The target was 2-oxo-4-hydroxy-4-carboxy-5-ureidoimidazoline decarboxylase from Paenibacillus, possibly a single domain of the full protein.

Target sequence: MITINELNEGTVETFVRHLGGVFEHSPWVAEQVWELRPFASAAELHERMMEQVYAASESQVLALFQAHPDLATRMQVTVFSAQEQRGAGLDQLTGEEYEAFASMNAQYVSKFGFPFIMAVTGCTKDDIAQAMRQRIDHDTEREWMQALREIARITRIRLGRIVTDRSQE

The starting design was an 80-residue minibinder: RERLSDEEARELRREFVRRYRRALRRLERSDNFNAEAEEKFEDIFYDAYFSLRKGRRDASAFSRTVRRYLSRFEDILPRR

The predicted pose of the binder on its target:
């Protein structure tokens, strides 16, 4: 872990190296908030990061969405995504389960133009499948905001595993 | 009527988000805070999110829209 004080006193290069992957393939979030240092806490840092995302252009937000991997993919994913999905058991699917997730992912992307995004920490594969079945019926604007809400949860969890508010240890 | 650049619009949206966050903290510290009030704040924010990205992007139209949404937060917050 790195302390909030070390991030505040460090370089942009160190800041982006530690935080640039918190938002999937979207280091611009970390790059933009570096200018707003110092941060009093990881929670404040996350709040400032989400301000950048909420203010960003539609095309930049869509790129952020589209950078996320499909859940339950057998393709290579980031270390963050691999750890999160393993915790939900998505690396242990039967062939039938895998095909069901692949079908739901394809339907979701066909409707919305971006992958299904969900904070899966603490969820089972059945919880995730149920959420996909429910969320496919949302209109596009509702689902866009849901994706942003899920990204806020994902990135808050990831940030909490990287940054500590304690200056000791 | 001059259109906002993409960067000007982004900066104005950032300011709106900050004002929303300040209003939310005021709500959280108030006697009016409950799940219903928080849900209303969230609904207003989501509506504003899309409204500030639609249509014409001149400065006066943007400012009117922002004032309208900020007024809706104030209607929920305690007076004074």
């Amino acid at each position: 872990m790195i302390t909030i004080n070390e991030l505040n006193e460090g370089t942009v290069e160190t800041f982006v190296r530690h935080l640039g992957g918190v938002f999937e393939h979207s280091p611009w979030v970390a790059e933009q908030v570096w200018e707003l240092r110092p941060f009093a806490s990881a929670a404040e840092l996350h709040e400032r990061m989400m301000e950048q995302v909420y203010a960003a252009s539609e095309s930049q937000v869509l790129a952020l969405f589209q950078a996320h991997p499909d859940l339950a993919t057998r393709m290579q994913v980031t270390v963050f995504s691999a750890q999160e999905q393993r915790g939900a058991g998505l690396d242990q699917l039967t062939g039938e389960e895998y095909e069901a997730f692949a079908s739901m992912n394809a339907q979701y992307v066909s409707k919305f133009g971006f992958p299904f995004i969900m904070a899966v920490t603490g969820c089972t594969k059945d919880d995730i499948a149920q959420a996909m079945r429910q969320r496919i019926d949302h209109d596009t604007e509702r689902e866009w905001m849901q994706a942003l809400r899920e990204i806020a949860r994902i990135t808050r969890i990831r940030l909490g595993r990287i940054v500590t508010d304690r200056s000791q240890e | 009527r001059e259109r906002l650049s993409d960067e000007e619009a982004r900066e104005l949206r950032r300011e709106f988000v900050r004002r929303y966050r300040r209003a939310l903290r005021r709500l959280e510290r108030s006697d009016n805070f409950n799940a219903e009030a928080e849900e209303k704040f969230e609904d207003i924010f989501y509506d504003a999110y899309f409204s500030l990205r639609k249509g014409r992007r001149d400065a006066s139209a943007f400012s009117r829209t922002v004032r309208r949404y900020l007024s809706r937060f104030e209607d929920i917050l305690p007076r004074r």

The site lay mainly on two helical stretches of the target. One ran from E47 through Y54 and A55 into a short loop, and the other carried E141, W144, M145, L148 and R149. The binder's first helix lay along the former, while its second helix reached both. All structures and outcomes here were computed, with binding judged from modelled complexes and never measured.

The first step changed R to T at position 10 and Y to M at position 49. I'd call the pair a predicted loser against the starting design, the first incumbent. The binder's R10 had rested on target A55, while its Y49 had packed against target Y54, W144, M145 and L148 and hydrogen-bonded to W144. The variant had no reliable pose. Methionine offers neither ring nor hydroxyl, a plausible cost, though either mutation could have been responsible.

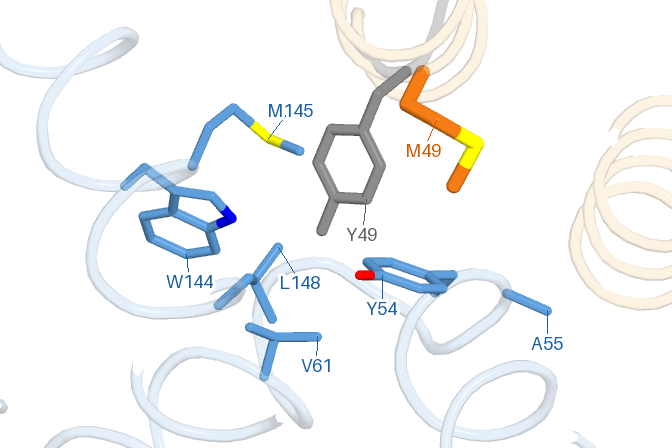
Y to M at position 49 overlaid on the incumbent's pose near target Y54, W144 and M145, with old side chains gray, new ones orange and target residues blue. Only one of the repeated predictions is pictured each time, with dashes for its possible hydrogen bonds; the text goes by what most predictions agree on, which may be fewer bonds.

Next came V to E at position 17 with R to M at position 21. Per the model, binding moved sharply downward. In the first helix, V17 had sat against target E51 and Y54, and R21 had formed a salt bridge with target E47. The complex could no longer be placed with confidence. Adding an acid while removing a base may have set up repulsion with those glutamates.

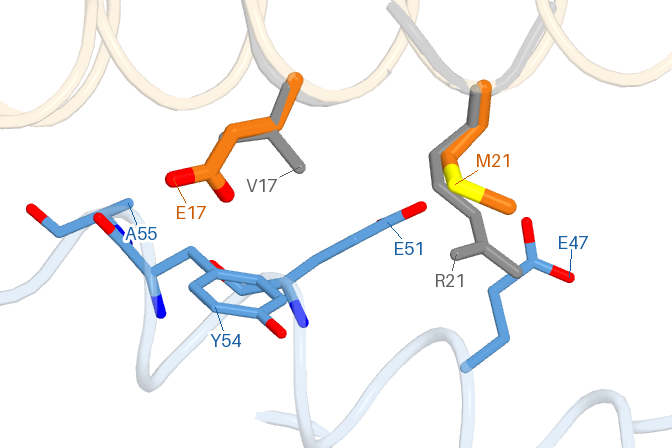
V to E at position 17 and R to M at position 21, overlaid near target E47, E51 and Y54.

Checked in silico, R to G at position 53 looked like a major downgrade. This second-helix arginine had hydrogen-bonded to the backbone of target Y54 and A56. Glycine cannot reach those groups and tends to destabilize helices, either of which could explain why no dependable pose emerged.

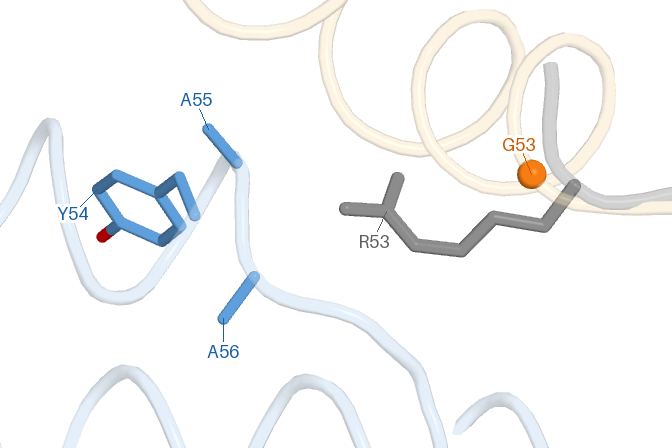
R to G at position 53, overlaid near target Y54, A55 and A56.

The variant with R to H at position 10 behaved in the model as a badly compromised binder. Its placement was uncertain, and the binder arginine's modest contact with target A55 did not explain so large a loss.

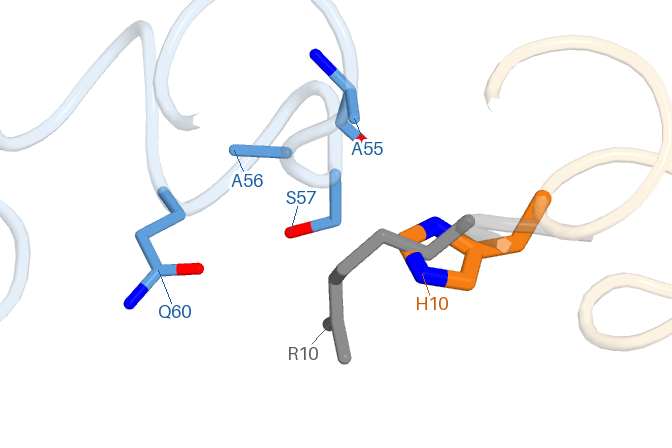
R to H at position 10, near target A55, A56 and S57.

I'd call R to N at position 14 with E to L at position 42 a heavy loser for predicted binding. The binder's R14 had hydrogen-bonded to target Q52 and leaned on A55, while its E42, in the second helix, had paired with target R149. Asparagine has less reach and leucine no charge, so both polar links were at risk, but the unresolved pose left the blame undivided.

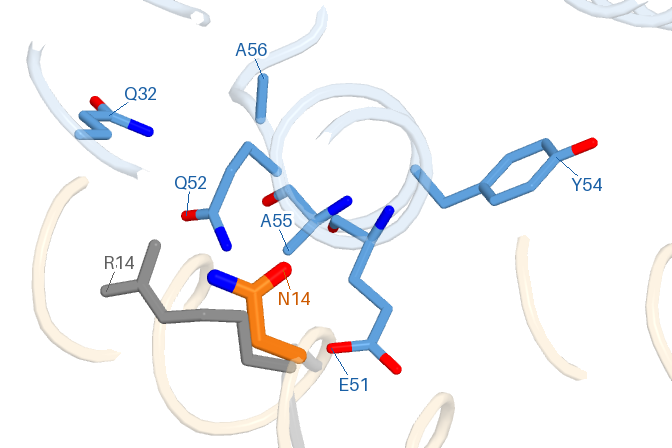
R to N at position 14, overlaid near target E51, Q52 and A55.

After R to L at position 10 and R to G at position 13, modelled binding fell steeply. Both first-helix arginines had covered target A55, and R13 had also hydrogen-bonded to its backbone. No trustworthy pose remained, perhaps because neither new side chain could donate that bond.

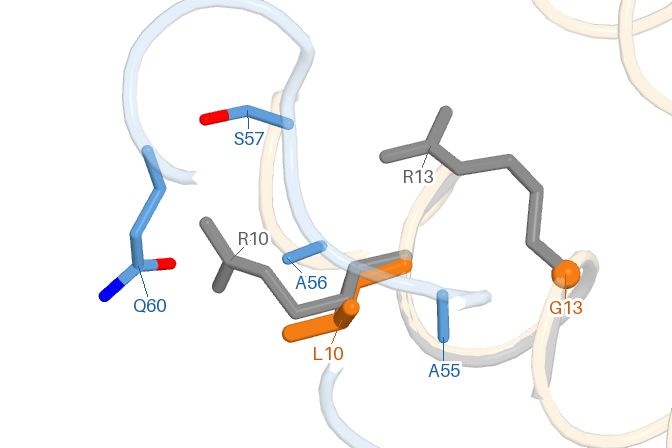
R to L at position 10 and R to G at position 13, overlaid near target A55 and A56.

In silico, R to G at position 56 looked like a wash. This binder loop residue made no persistent target contact in either form, which probably explained the indifference. The incumbent stayed.

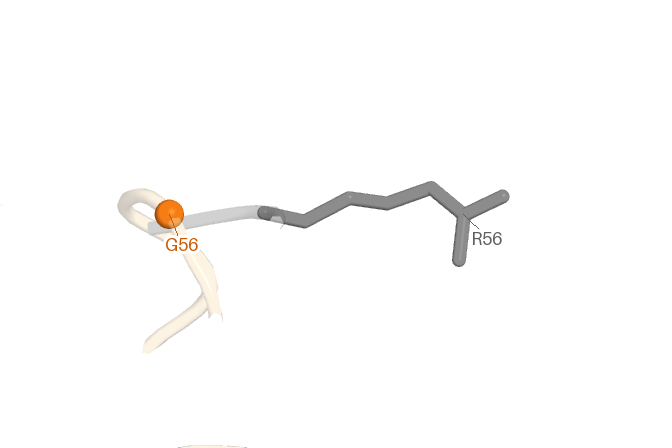
R to G at position 56, with no target residue close enough to draw.

With R to N at position 21 and Y to W at position 49, the variant was predicted to be a compromised binder. It gave up the charge facing target E47 and put a larger ring against target Y54 and W144. Crowding was one possible cause, but without a credible pose the two effects could not be separated.

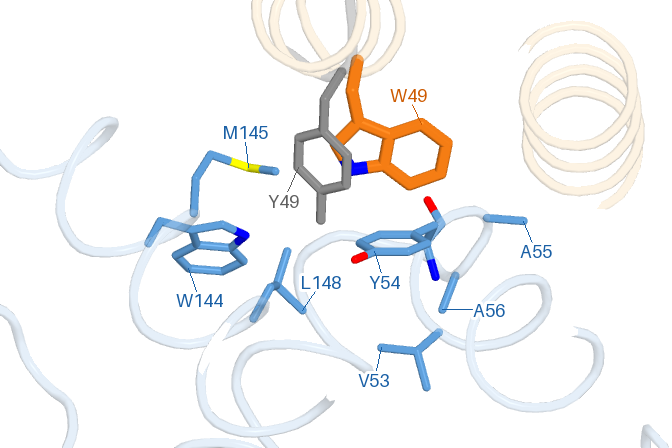
Y to W at position 49, overlaid near target Y54, W144, M145 and L148.

I'd call R to E at position 10 with V to I at position 17 neutral for predicted binding, and neither was kept. The binder's E10 still rested on target A55, and its I17 added A55 to valine's contacts with target E51 and Y54. Meanwhile binder R18 lost its salt bridge to target E51. Gain and loss may have cancelled, and position 10 apparently did not need a positive charge, at least alongside I17.

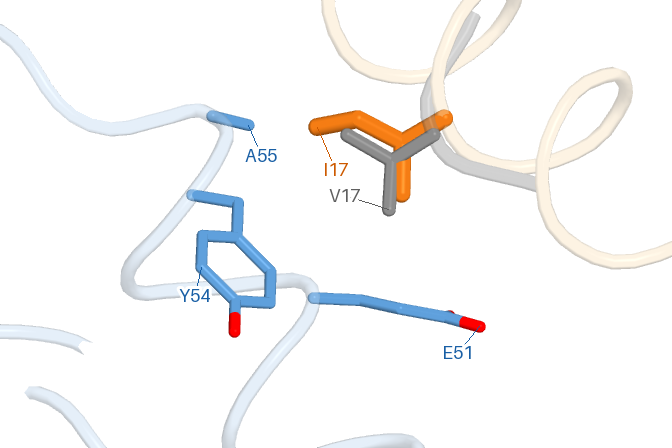
V to I at position 17, near target E51, Y54 and A55.

Per the model, E to Q at position 42 sent binding far downward, leaving the pose uncertain. Glutamine keeps roughly the shape of glutamate without its charge, so the salt bridge to target R149 probably mattered to the starting design.

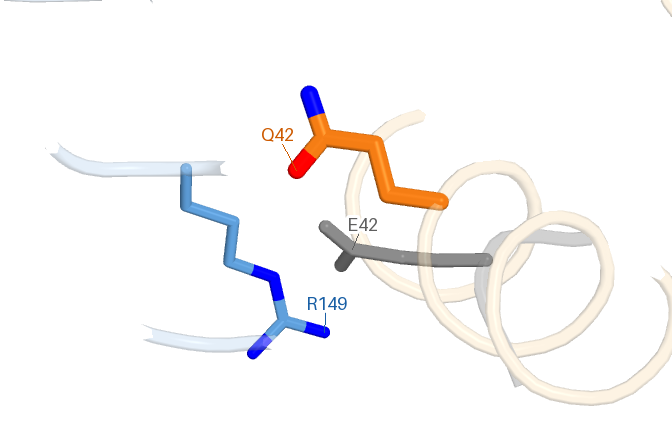
E to Q at position 42, near target R149.

The following step combined R to Q at position 13 with F to I at position 50, and computationally it looked like a severe downgrade. The binder's F50 had spread over target E141, W144 and M145, a surface that a smaller, branched side chain might cover poorly. Glutamine might also have fallen short of the target's A55 backbone. No convincing pose was available to distinguish these readings.

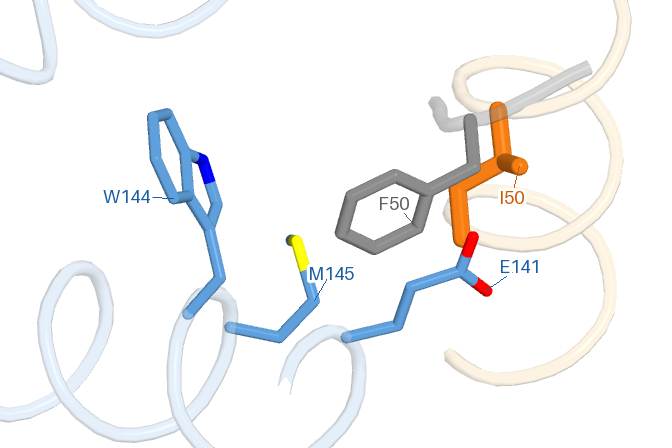
F to I at position 50, overlaid near target E141, W144 and M145.

The variant with Y to F at position 49 and R to W at position 53 behaved in the model much like the incumbent, which it did not replace. The pose shifted. Binder F49 kept only target Y54 and L148, losing the hydrogen bond to W144, while binder W53 traded arginine's backbone bonds for packing on target S57, E58, V61 and W144.

Elsewhere, binder R13, D43 and Y46 gained polar links to target A56, R149 and Y54 respectively. Binder R14 and R18 lost theirs to target Q52 and E51, and R13 stopped packing on target A55. The new contacts seemed to compensate for the old, so arginine was not the only workable residue at position 53.

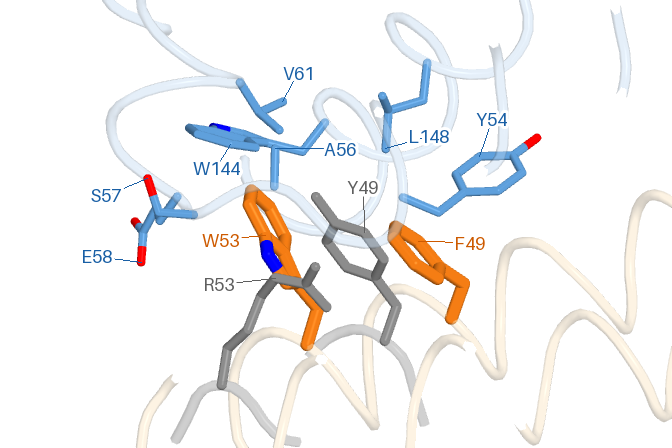
Y to F at position 49 and R to W at position 53, near target Y54, V61, W144 and L148.

I'd call R to H at position 13 a big loser in the prediction, which offered no settled pose. As a lone mutation, it suggested that the binder needed arginine's long, flexible reach to lie over target A55 and bond to its backbone.

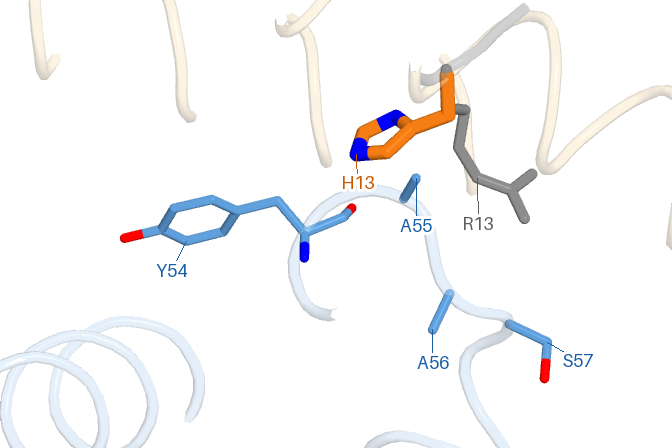
R to H at position 13, overlaid near target Y54, A55 and A56.

After R to H at position 14 and Y to L at position 46, modelled binding moved upward, and this variant became the incumbent. Binder H14 kept the hydrogen bond to target Q52 and the contact with A55, and added packing on E51. In the second helix, L46 sat against target M145 as tyrosine had. A compact ring able to both pack and hydrogen-bond may have suited position 14, though the credit belonged to the pair.

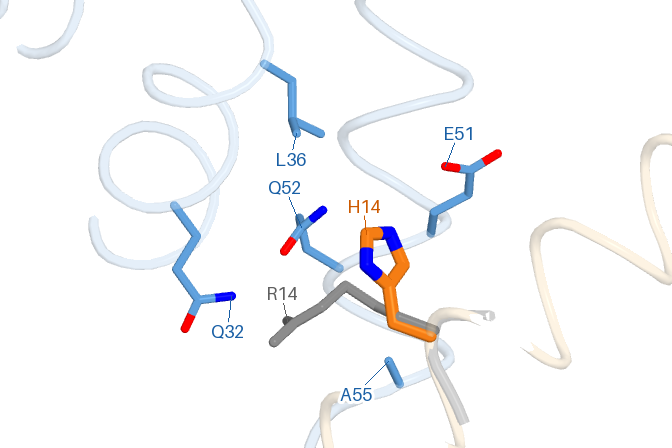
R to H at position 14, near target E51, Q52 and A55.

Checked in silico against this new incumbent, R to Y at position 18 with F to N at position 50 looked like a steep downgrade. Binder R18 had only grazed target E51, whereas F50 had packed on target E141 and W144. The model could not seat the variant reliably. I suspected the small polar residue replacing the ring, though tyrosine was not ruled out.

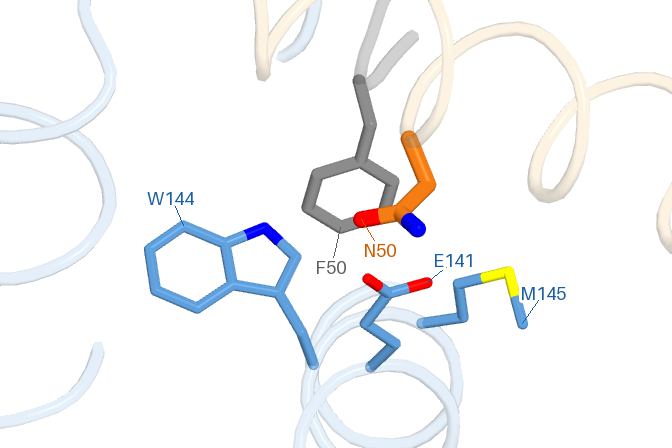
F to N at position 50, near target E141, W144 and M145.

With R to V at position 13 and V to M at position 17, the variant was modelled as a much poorer binder. Its M17 retained the contacts with target E51 and Y54, but V13 merely brushed target Y54 and A55 and made no backbone bond. Binder H14, R21 and F45 also lost links to target Q52, E47 and M145 respectively. A new salt bridge from binder D43 to target R149, and extra packing by binder L46, evidently did not compensate. The result again pointed toward R13.

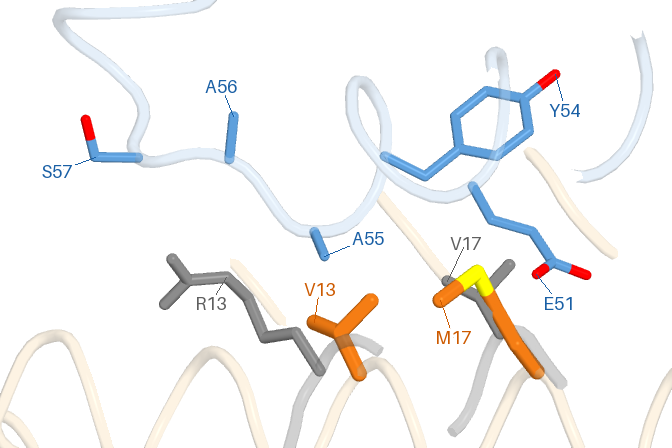
R to V at position 13 and V to M at position 17, near target E51, Y54 and A55.

I'd call V to M at position 17 with F to S at position 50 a predicted loser by a wide margin, with no well-defined pose. Methionine had managed to pack on target E51 and Y54 in the previous step, so serine's inability to cover target W144 seemed the likelier cause, without being proven.

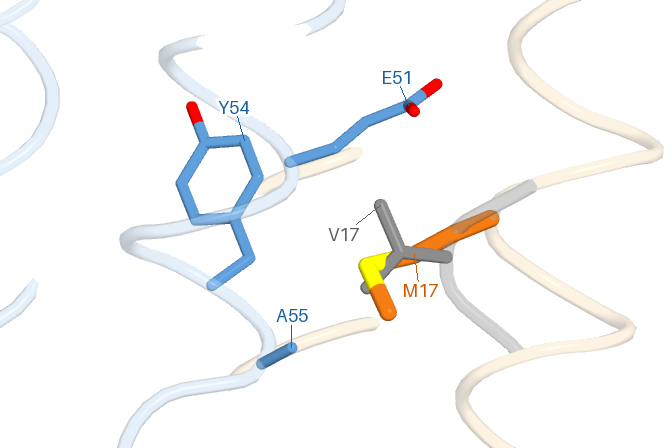
V to M at position 17, near target E51, Y54 and A55.

Per the model, R to F at position 21 moved binding sharply upward, and it became the incumbent. The binder's arginine had packed on target E47 and formed a salt bridge with it. Phenylalanine gave up the bridge but packed on target E47, E51 and Y54. A broad ring covering the glutamates' carbon chains and meeting the tyrosine was probably worth more than an exposed ion pair. Methionine and asparagine had appeared here only in losing pairs, so neither had shown that the charge was needed.

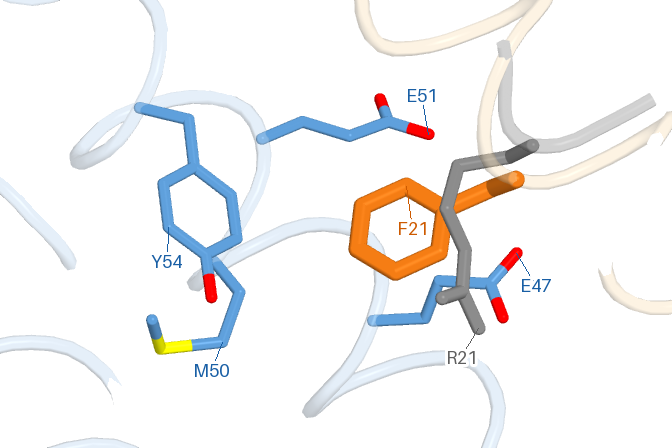
R to F at position 21, near target E47, M50, E51 and Y54.

That design was the best overall, with a confidently modelled interface and far better predicted binding than the start. It carried R to H at position 14, R to F at position 21 and Y to L at position 46.

Final sequence: RERLSDEEARELRHEFVRRYFRALRRLERSDNFNAEAEEKFEDIFLDAYFSLRKGRRDASAFSRTVRRYLSRFEDILPRR

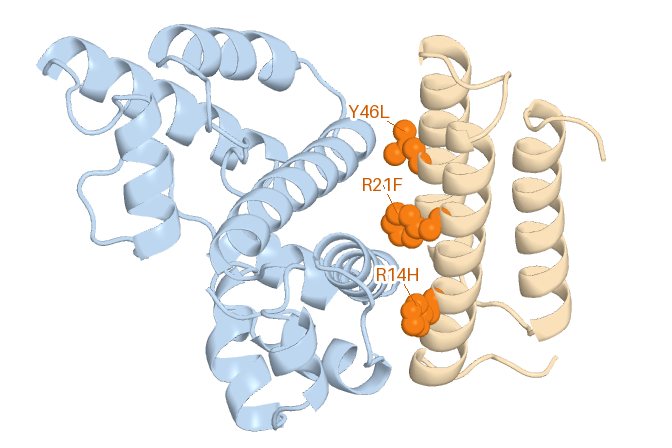
The whole final complex, with the target pale blue, the binder pale orange and the side chains that differ from the start as orange spheres.

The predictions favored a binder that surrounded target Y54 with nonpolar side chains, supplied by V17, F21, F45 and Y49, with the ring at position 21 the best-supported gain. Binder Y49 and F50 covered the target's W144 and M145 patch, with L46 also on M145. Every variant that shrank F50 lost heavily, although each carried a second mutation. Along the target's Q52 to A56 stretch, the predictions favored hydrogen-bonding side chains: a long arginine at binder position 13, histidine at 14 as tested with L46, and arginine at 53, where tryptophan with F49 only broke even.

They disfavored shortening binder R13, putting glycine at 53 or histidine at 10, and probably placing an acid at 17 beside target E51. Neutralizing binder E42 was also costly in the starting design, although its bridge to target R149 was not among the final contacts. Despite the site's glutamates, the models favored close packing around target Y54 over keeping every salt bridge.